# Shaping a Minibinder for Arginine–tRNA Ligase

Arginine–tRNA ligase attaches arginine to its transfer RNA. The site considered here was largely helical, with hydrophobic side chains flanked by glutamates and a tryptophan-bearing loop.

The target sequence, possibly one domain of the enzyme: MSAVRFNIIRVSPEKGINFRWEDALSFESDSAPFIMYSHARACSISRRLKAAGHDVDALVAEVQDWYGLSDSAAALVKRIATFAEALNNSIVGQRPNLFSSYLLALATEYNRFYHDNHVMEDTGINSRNLALSETARELIAAGCEGLGIIAVESM

The starting 68-residue minibinder: MKRLKRLKKFIKIVIRLTLRILAPGENFDEILEEFEEELDKLEDEDEAVEFFAKVSEFLFDKYKKIVQ

The two are predicted to dock like this:
């Protein structure tokens, strides 16, 4: 296993990738508030569970599979699973607006998930739904920070 | 440089979160440590981006059943 991963990790530094990071920041202005609202919803869930004394990280770590998900939860899992590929396709293809569009799609699918699924149920906390909500929270934050990190100042 | 360090941190976060979804219940601490050590050795952004692309392709190919 490690030998295969070492082979895949070996990088040949060839010609620089001409990726215009400022173009990744050019998503529509009305899309940004929607992405931020989605993140705020996920943060509120995390905050409420912590305030009630729950160990959120431990509950997320309990998840062993994604069997039996609703349609919206399954769509969210598939969206999250392609985050790294979507980012790399945007960079390698020199199409930074594709990543911004990906973040909008992620936020949209999170909101559908939020409407259809509950983290706090009568029977207790749904750890699968919590893990999805926490992962979406972290990925939306990381994606927005990543746009700021990889942005090239116009100078 | 500081920009490279921030890019590496971003890559580490994305890989960790992607593995949480692709491979629930599996312990990836050793594999993540290996990826992070190799990433930390890289000295320019183009190398870091190429590394990320190769790792992402490997993870997607290995775990593609969950996305289908």
């Amino acid at each position: 296993m490690s030998a295969v991963r070492f082979n895949i990790i070996r990088v040949s530094p060839e010609k620089g990738i001409n990726f215009r990071w400022e173009d990744a920041l050019s998503f529509e202005s009305d899309s940004a508030p929607f992405i931020m609202y989605s993140h705020a919803r996920a943060c509120s869930i995390s905050r409420r569970l912590k305030a009630a004394g729950h160990d959120v990280d431990a509950l997320v770590a309990e998840v062993q599979d994604w069997y039996g998900l609703s349609d919206s939860a399954a769509a969210l899992v598939k969206r999250i699973a392609t985050f790294a590929e979507a980012l790399n396709n945007s960079i390698v293809g020199q199409r930074p607006n594709l990543f911004s569009s990906y973040l909008l799609a992620l936020a949209t699918e999170y909101n559908r998930f939020y409407h259809d699924n509950h983290v706090m149920e009568d029977t207790g906390i749904n750890s699968r739904n919590l893990a999805l909500s926490e992962t979406a929270r972290e990925l939306i934050a990381a994606g927005c920070e990543g746009l700021g990190i990889i942005a090239v100042e116009s100078m | 440089m500081k920009r490279l360090k921030r890019l590496k941190k971003f890559i580490k976060i994305v890989i960790r979160l992607t593995l949480r979804i692709l491979a629930p219940g599996e312990n990836f601490d050793e594999i993540l440590e290996e990826f992070e050590e190799e990433l930390d050795k890289l000295e320019d952004e183009d190398e870091a981006v190429e590394f990320f692309a190769k790792v992402s392709e490997f993870l997607f190919d290995k775990y593609k059943k969950i996305v289908q």

Every structure and outcome came from a computer prediction of the complex, with nothing measured at the bench. Each round altered the best design so far, called the template. Target residues are marked as such; all others belong to the binder.

## The helices and the loop after helix 1

Round 1 combined T18K in helix 1, E34V in helix 2 and S56Y in helix 3. T18 and S56 had grazed target A84, and E34 target S2. The calculation strongly disfavored the variant and found no reliable placement for it. Larger side chains may have crowded target A84, but no single change could be blamed.

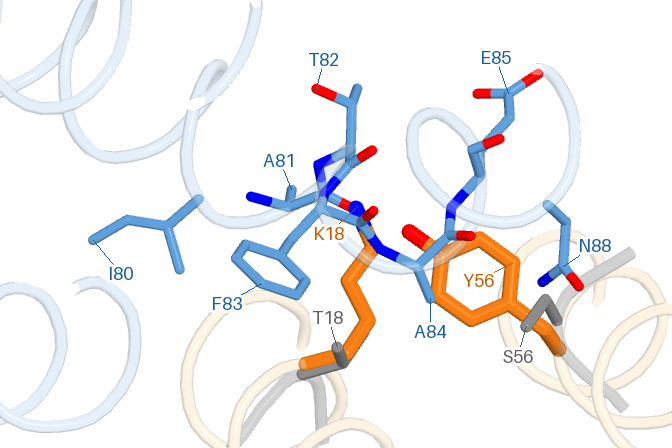
S56Y and T18K overlaid on the template pose near target A84 and E85, with old side chains gray, new ones orange and target residues blue. Here and below, any dashes link polar atoms that lie close in one sampled model; some don't hold up in repeat predictions, and the text doesn't count them.

Round 2 made P24E in the loop, where proline had rested against target V63, Q64, D65 and W66. The modelled interface deteriorated sharply. Glutamate only brushed target Q64 and W66, the binder shifted, and G25 lost its backbone hydrogen bond to target V63. A negative charge probably suited the neighborhood of target D65 poorly.

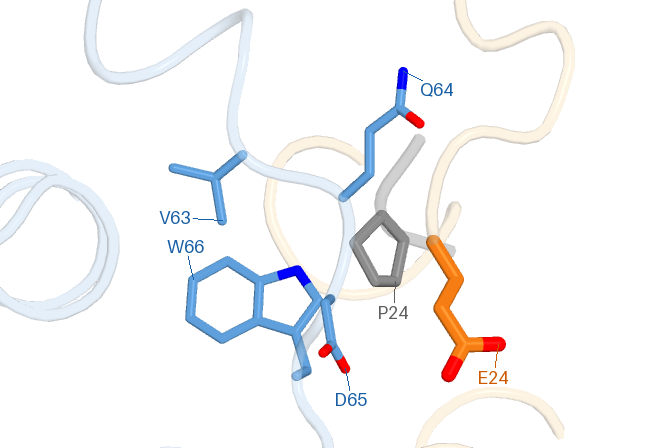
P24E beside target V63, Q64, D65 and W66.

Round 3 changed helix 3 with L59F, F60I and I66M. The old contacts were all faint: L59 with target A84, F60 with target E85, and I66 with target W66, V77 and K78. The set was expected to enhance affinity greatly and became the template. In a shifted pose, I60 packed against target T82 and E85, M66 against target W66, and the unchanged Y63 against target K78 and A81, while F59 merely grazed target A84. Helix 3 seemed better seated, though the credit could not be divided.

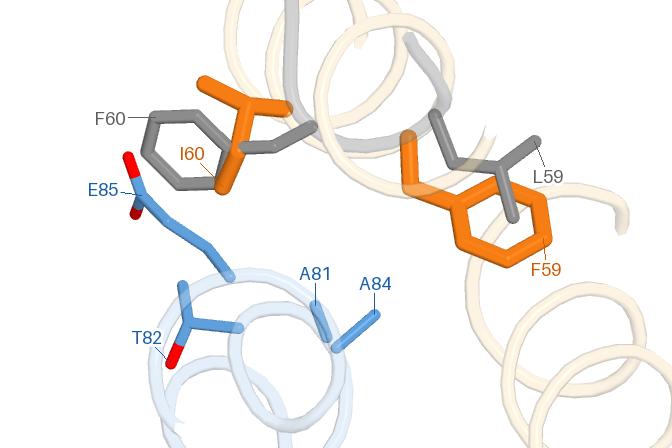
F60I and L59F with target A81, T82, A84 and E85.

## The contact faces of helices 1 and 3

Round 4 introduced F10L in helix 1 with V49I and F59Y in helix 3. F10 had lain against target L87 and A142, V49 against target I91, and F59 lightly against target A84. Predicted affinity fell steeply. No dependable pose emerged, so contacts could not identify the cause.

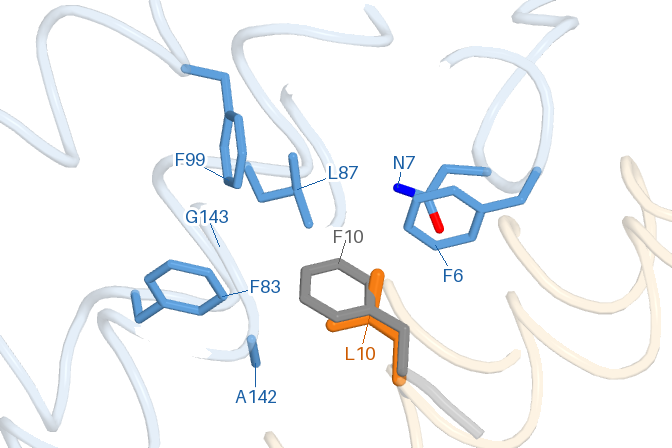
F10L overlaid on the template pose near target F83, L87 and A142.

Round 5 tested L7A, shortening a helix 1 residue that had touched target I8. The change was disfavored. Alanine held no steady contact and the binder moved, although I21 gained target V77. Leucine's nonpolar reach probably helped secure this end of the helix.

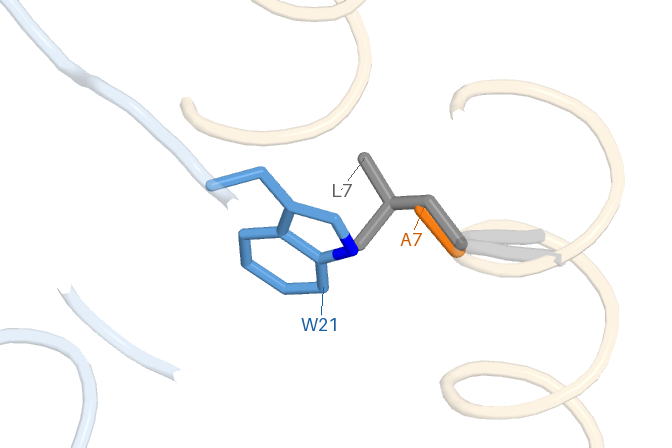
L7A near target W21, with the old binder laid onto the new pose.

Round 6 joined R6A and R20K in helix 1 with I60T. R6 had contacted target F6, and I60 target T82 and E85. R20 had packed against target V60, hydrogen-bonded to target T135 and formed a salt bridge with target E138. A large reduction in affinity was predicted. A6 only skimmed target I149, T60 had no stable partner, and K20 kept just a trace of contact with target V60. Positive charge alone apparently could not reproduce the interactions of arginine's longer side chain.

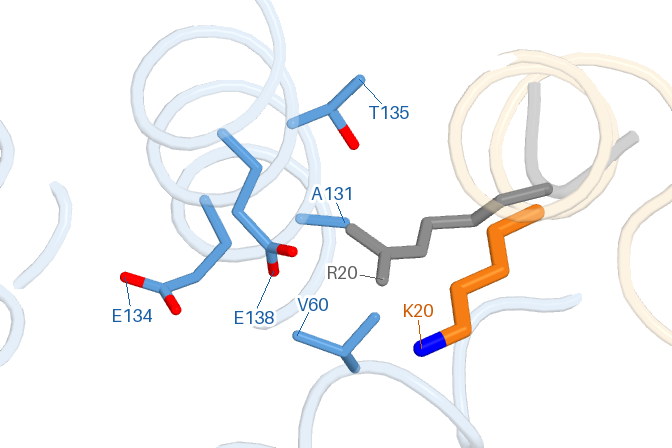
R20K with target V60, T135 and E138.

Round 7 made I21H near the end of helix 1. Isoleucine had nestled among target W66, I80 and T135, with a backbone hydrogen bond to that tryptophan. The modelled interface deteriorated severely, leaving no trustworthy pose. A flat, polar ring was probably a poor match for this largely nonpolar pocket.

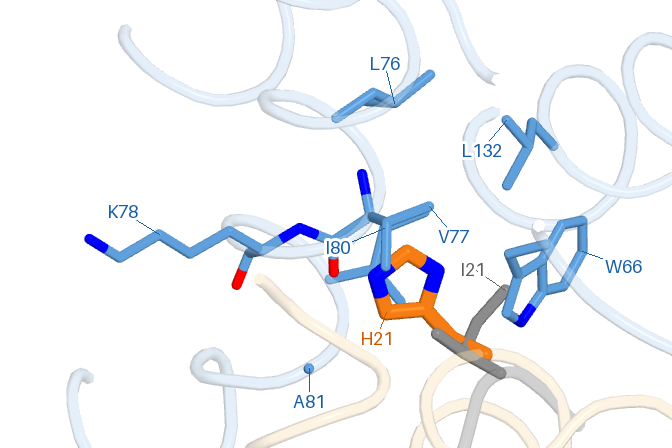
I21H overlaid on the template pose among target W66, V77, I80 and L132.

In round 8, F59M replaced the helix 3 ring that had brushed target A84. The calculation heavily disfavored it. Methionine grazed target A81, and the binder shifted. R3 gained a salt bridge to target E153, but R16 lost one to target E138, and I21 lost its hydrogen bond to target W66. The ring may have steadied the binder's helices, since its own faint contact hardly explained the loss.

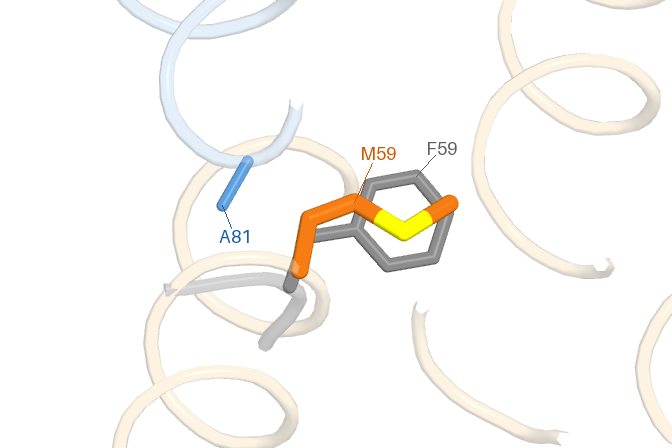
F59M near target A81, with the old binder laid onto the new pose.

Round 9 placed L7V, I21F and L22E in helix 1. L7 had met target I8, I21 had filled the pocket by target W66, and L22 had skimmed target A81. The combination was expected to reduce affinity greatly, and its placement was uncertain. A bulky ring in the pocket or a charge beside nonpolar surface could each have contributed.

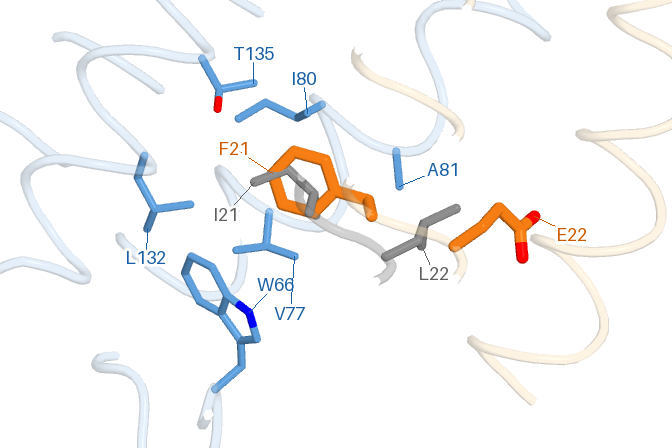
I21F and L22E with target W66, V77, I80 and A81.

Round 10 tried F10L alone, at the position that had contacted target L87 and A142. The modelled interface improved, and this variant became the template. L10 lay against target A142, E145 and I149. As the pose shifted, R3 and L7 reached target I149 and L7 also met target I91, although R16's salt bridge to target E138 was among the contacts lost. The smaller side chain may have let the start of helix 1 settle onto this nonpolar patch. The loss in round 4 thus depended on V49I, F59Y or their interplay with F10L.

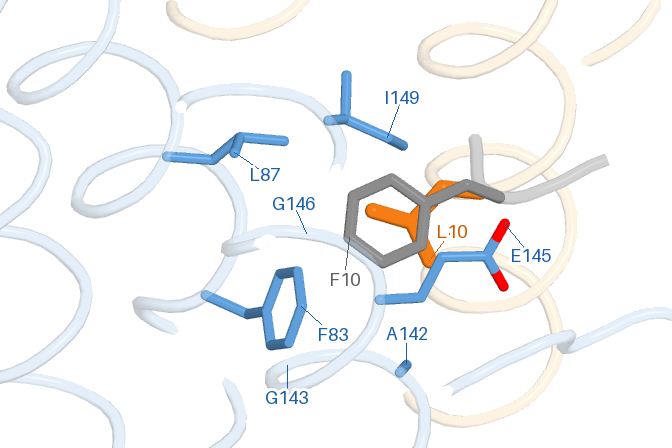
F10L with target L87, A142, E145 and I149.

## Around target W66 and E138

Round 11 combined V14F in helix 1 with R20S and P24V. V14 had packed against target F83 and L139, R20 had engaged target V60, T135 and E138, and P24 had lightly touched target V63, Q64 and W66. The variant was strongly disfavored and could not be placed reliably. Phenylalanine may have overfilled valine's space, while serine could not supply a salt bridge.

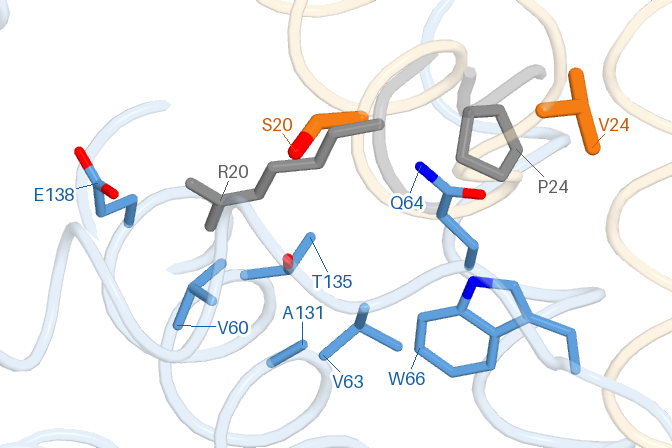
R20S and P24V overlaid on the template pose near target V60, W66, T135 and E138.

Round 12 made R20M, I21V and P24M. R20 and P24 had the contacts just described, and I21 sat among target W66, V77, L132 and T135. Predicted affinity was essentially unchanged, so the template stayed. M20 kept target V60 but lost both polar links, V21 preserved the backbone hydrogen bond and much of the packing, and M24 lay along target V63 through W66. Closer loop packing and a new salt bridge from R3 to target E153 may have offset the losses.

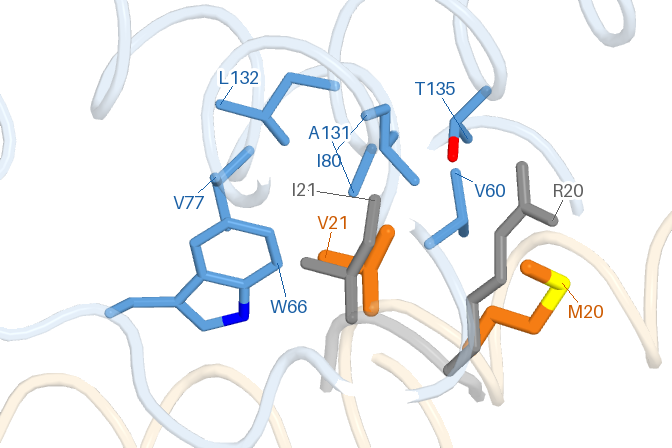
I21V and R20M with target V60, W66, V77, I80 and T135.

## Along the two contact helices and their edges

Round 13 brought together L17A in helix 1 and F59L and Y63L in helix 3. L17 had rested on target E138 and L139, F59 on target A81, and Y63 on target V77 and K78. The changes were expected to reduce affinity. A17 kept both partners and L63 met target K78 and A81, but L59 made only glancing contacts, and L7 lost target I91 and I149. The smaller side chains probably buried less surface.

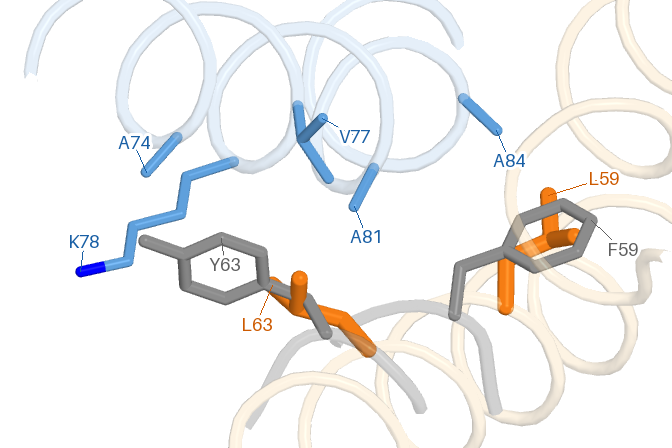
Y63L and F59L with target V77, K78, A81 and A84.

Round 14 tested L7Y, R20D and F59V. L7 had contacted target L87, I91 and I149, R20 target V60, T135 and E138, and F59 target A81. The modelled interface deteriorated greatly. In the shifted pose, Y7 only brushed target W21 and D20 target W66, while V59 had no lasting contact. Repulsion between aspartate and target E138 was one plausible cause, and lost packing another.

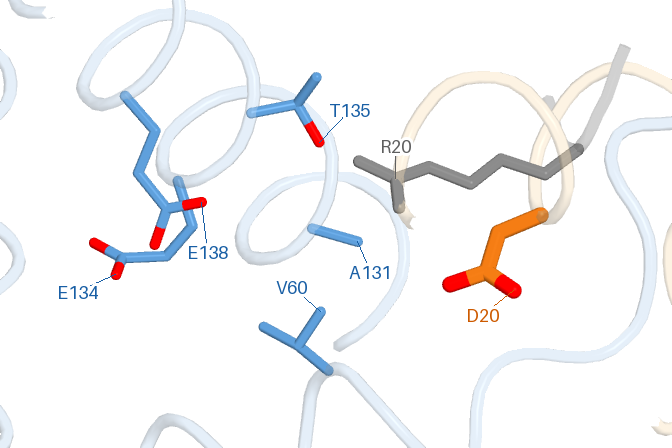
R20D with target V60, E134, T135 and E138.

Round 15 made K62Q at a helix 3 position without a steady target partner. The calculation showed no real preference, and the template was kept. Glutamine likewise stayed clear of the target, which probably explained the tolerance despite some rearranged packing elsewhere.

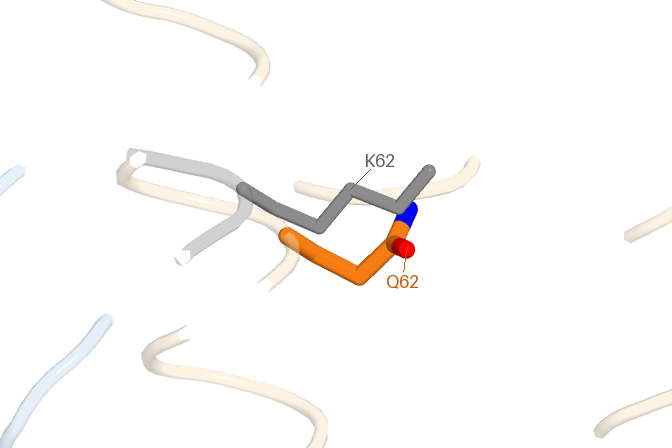
K62Q, with no target residue near enough to be drawn.

Round 16 combined R6K, I21W and P24Q. R6 had leaned on target I149, I21 had occupied the pocket by target W66, and P24 had skirted the adjoining target loop. Expected affinity dropped sharply, and no credible pose was found. Tryptophan was probably too large for the pocket, although its effect was not isolated.

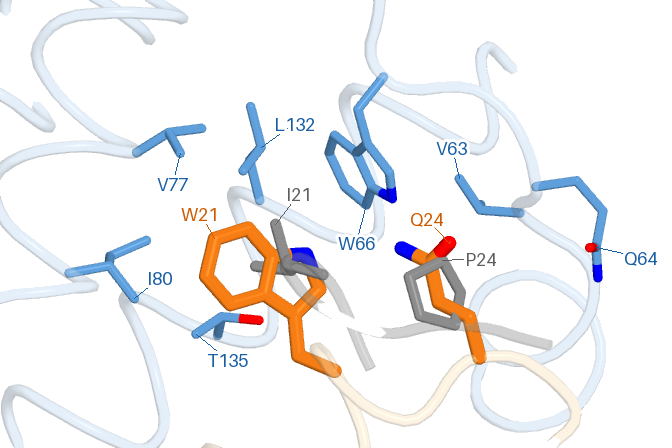
I21W and P24Q with target V63, Q64, W66, V77 and T135.

## The interface as a whole

The best design was the template from round 10, carrying F10L, L59F, F60I and I66M. Its interface was modelled with confidence and strongly favored over that of the starting design.

Its sequence: MKRLKRLKKLIKIVIRLTLRILAPGENFDEILEEFEEELDKLEDEDEAVEFFAKVSEFFIDKYKKMVQ

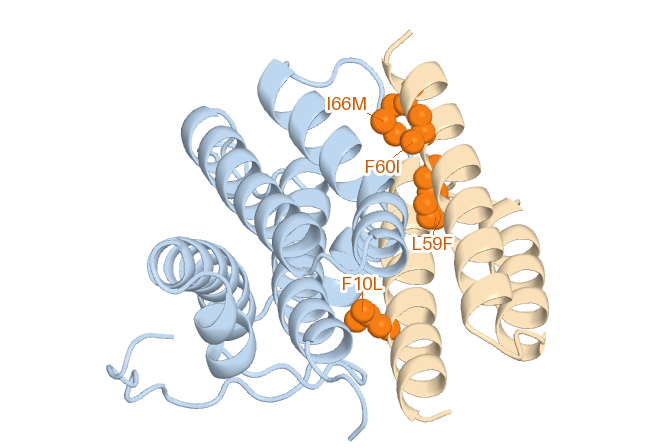
The final complex, with the target pale blue, the binder pale orange and side chains that differ from the start as orange spheres.

The predictions favored an aliphatic stripe along helix 1: L7 and L10 by target I149, V14 and L17 by target L139, and I21 in the pocket beside target W66. Position 21 appeared to need a compact, branched side chain, since valine was tolerated in one combination while every variant with a ring there fared badly. R20 supplied polar links to target T135 and E138, and only the variant with methionine there, alongside I21V and P24M, replaced it without a predicted cost.

On helix 3, the favored set was aromatic F59 and Y63 over target V77, K78 and A81, with nonpolar I60 against target T82 and M66 against target W66 and L69. The calculations argued against alanine at binder position 7, histidine at 21, glutamate at 24 and methionine at 59. Less certainly, because other changes came with them, they also argued against extra bulk at 14, 18 and 56 and acidic residues at 20 and 22.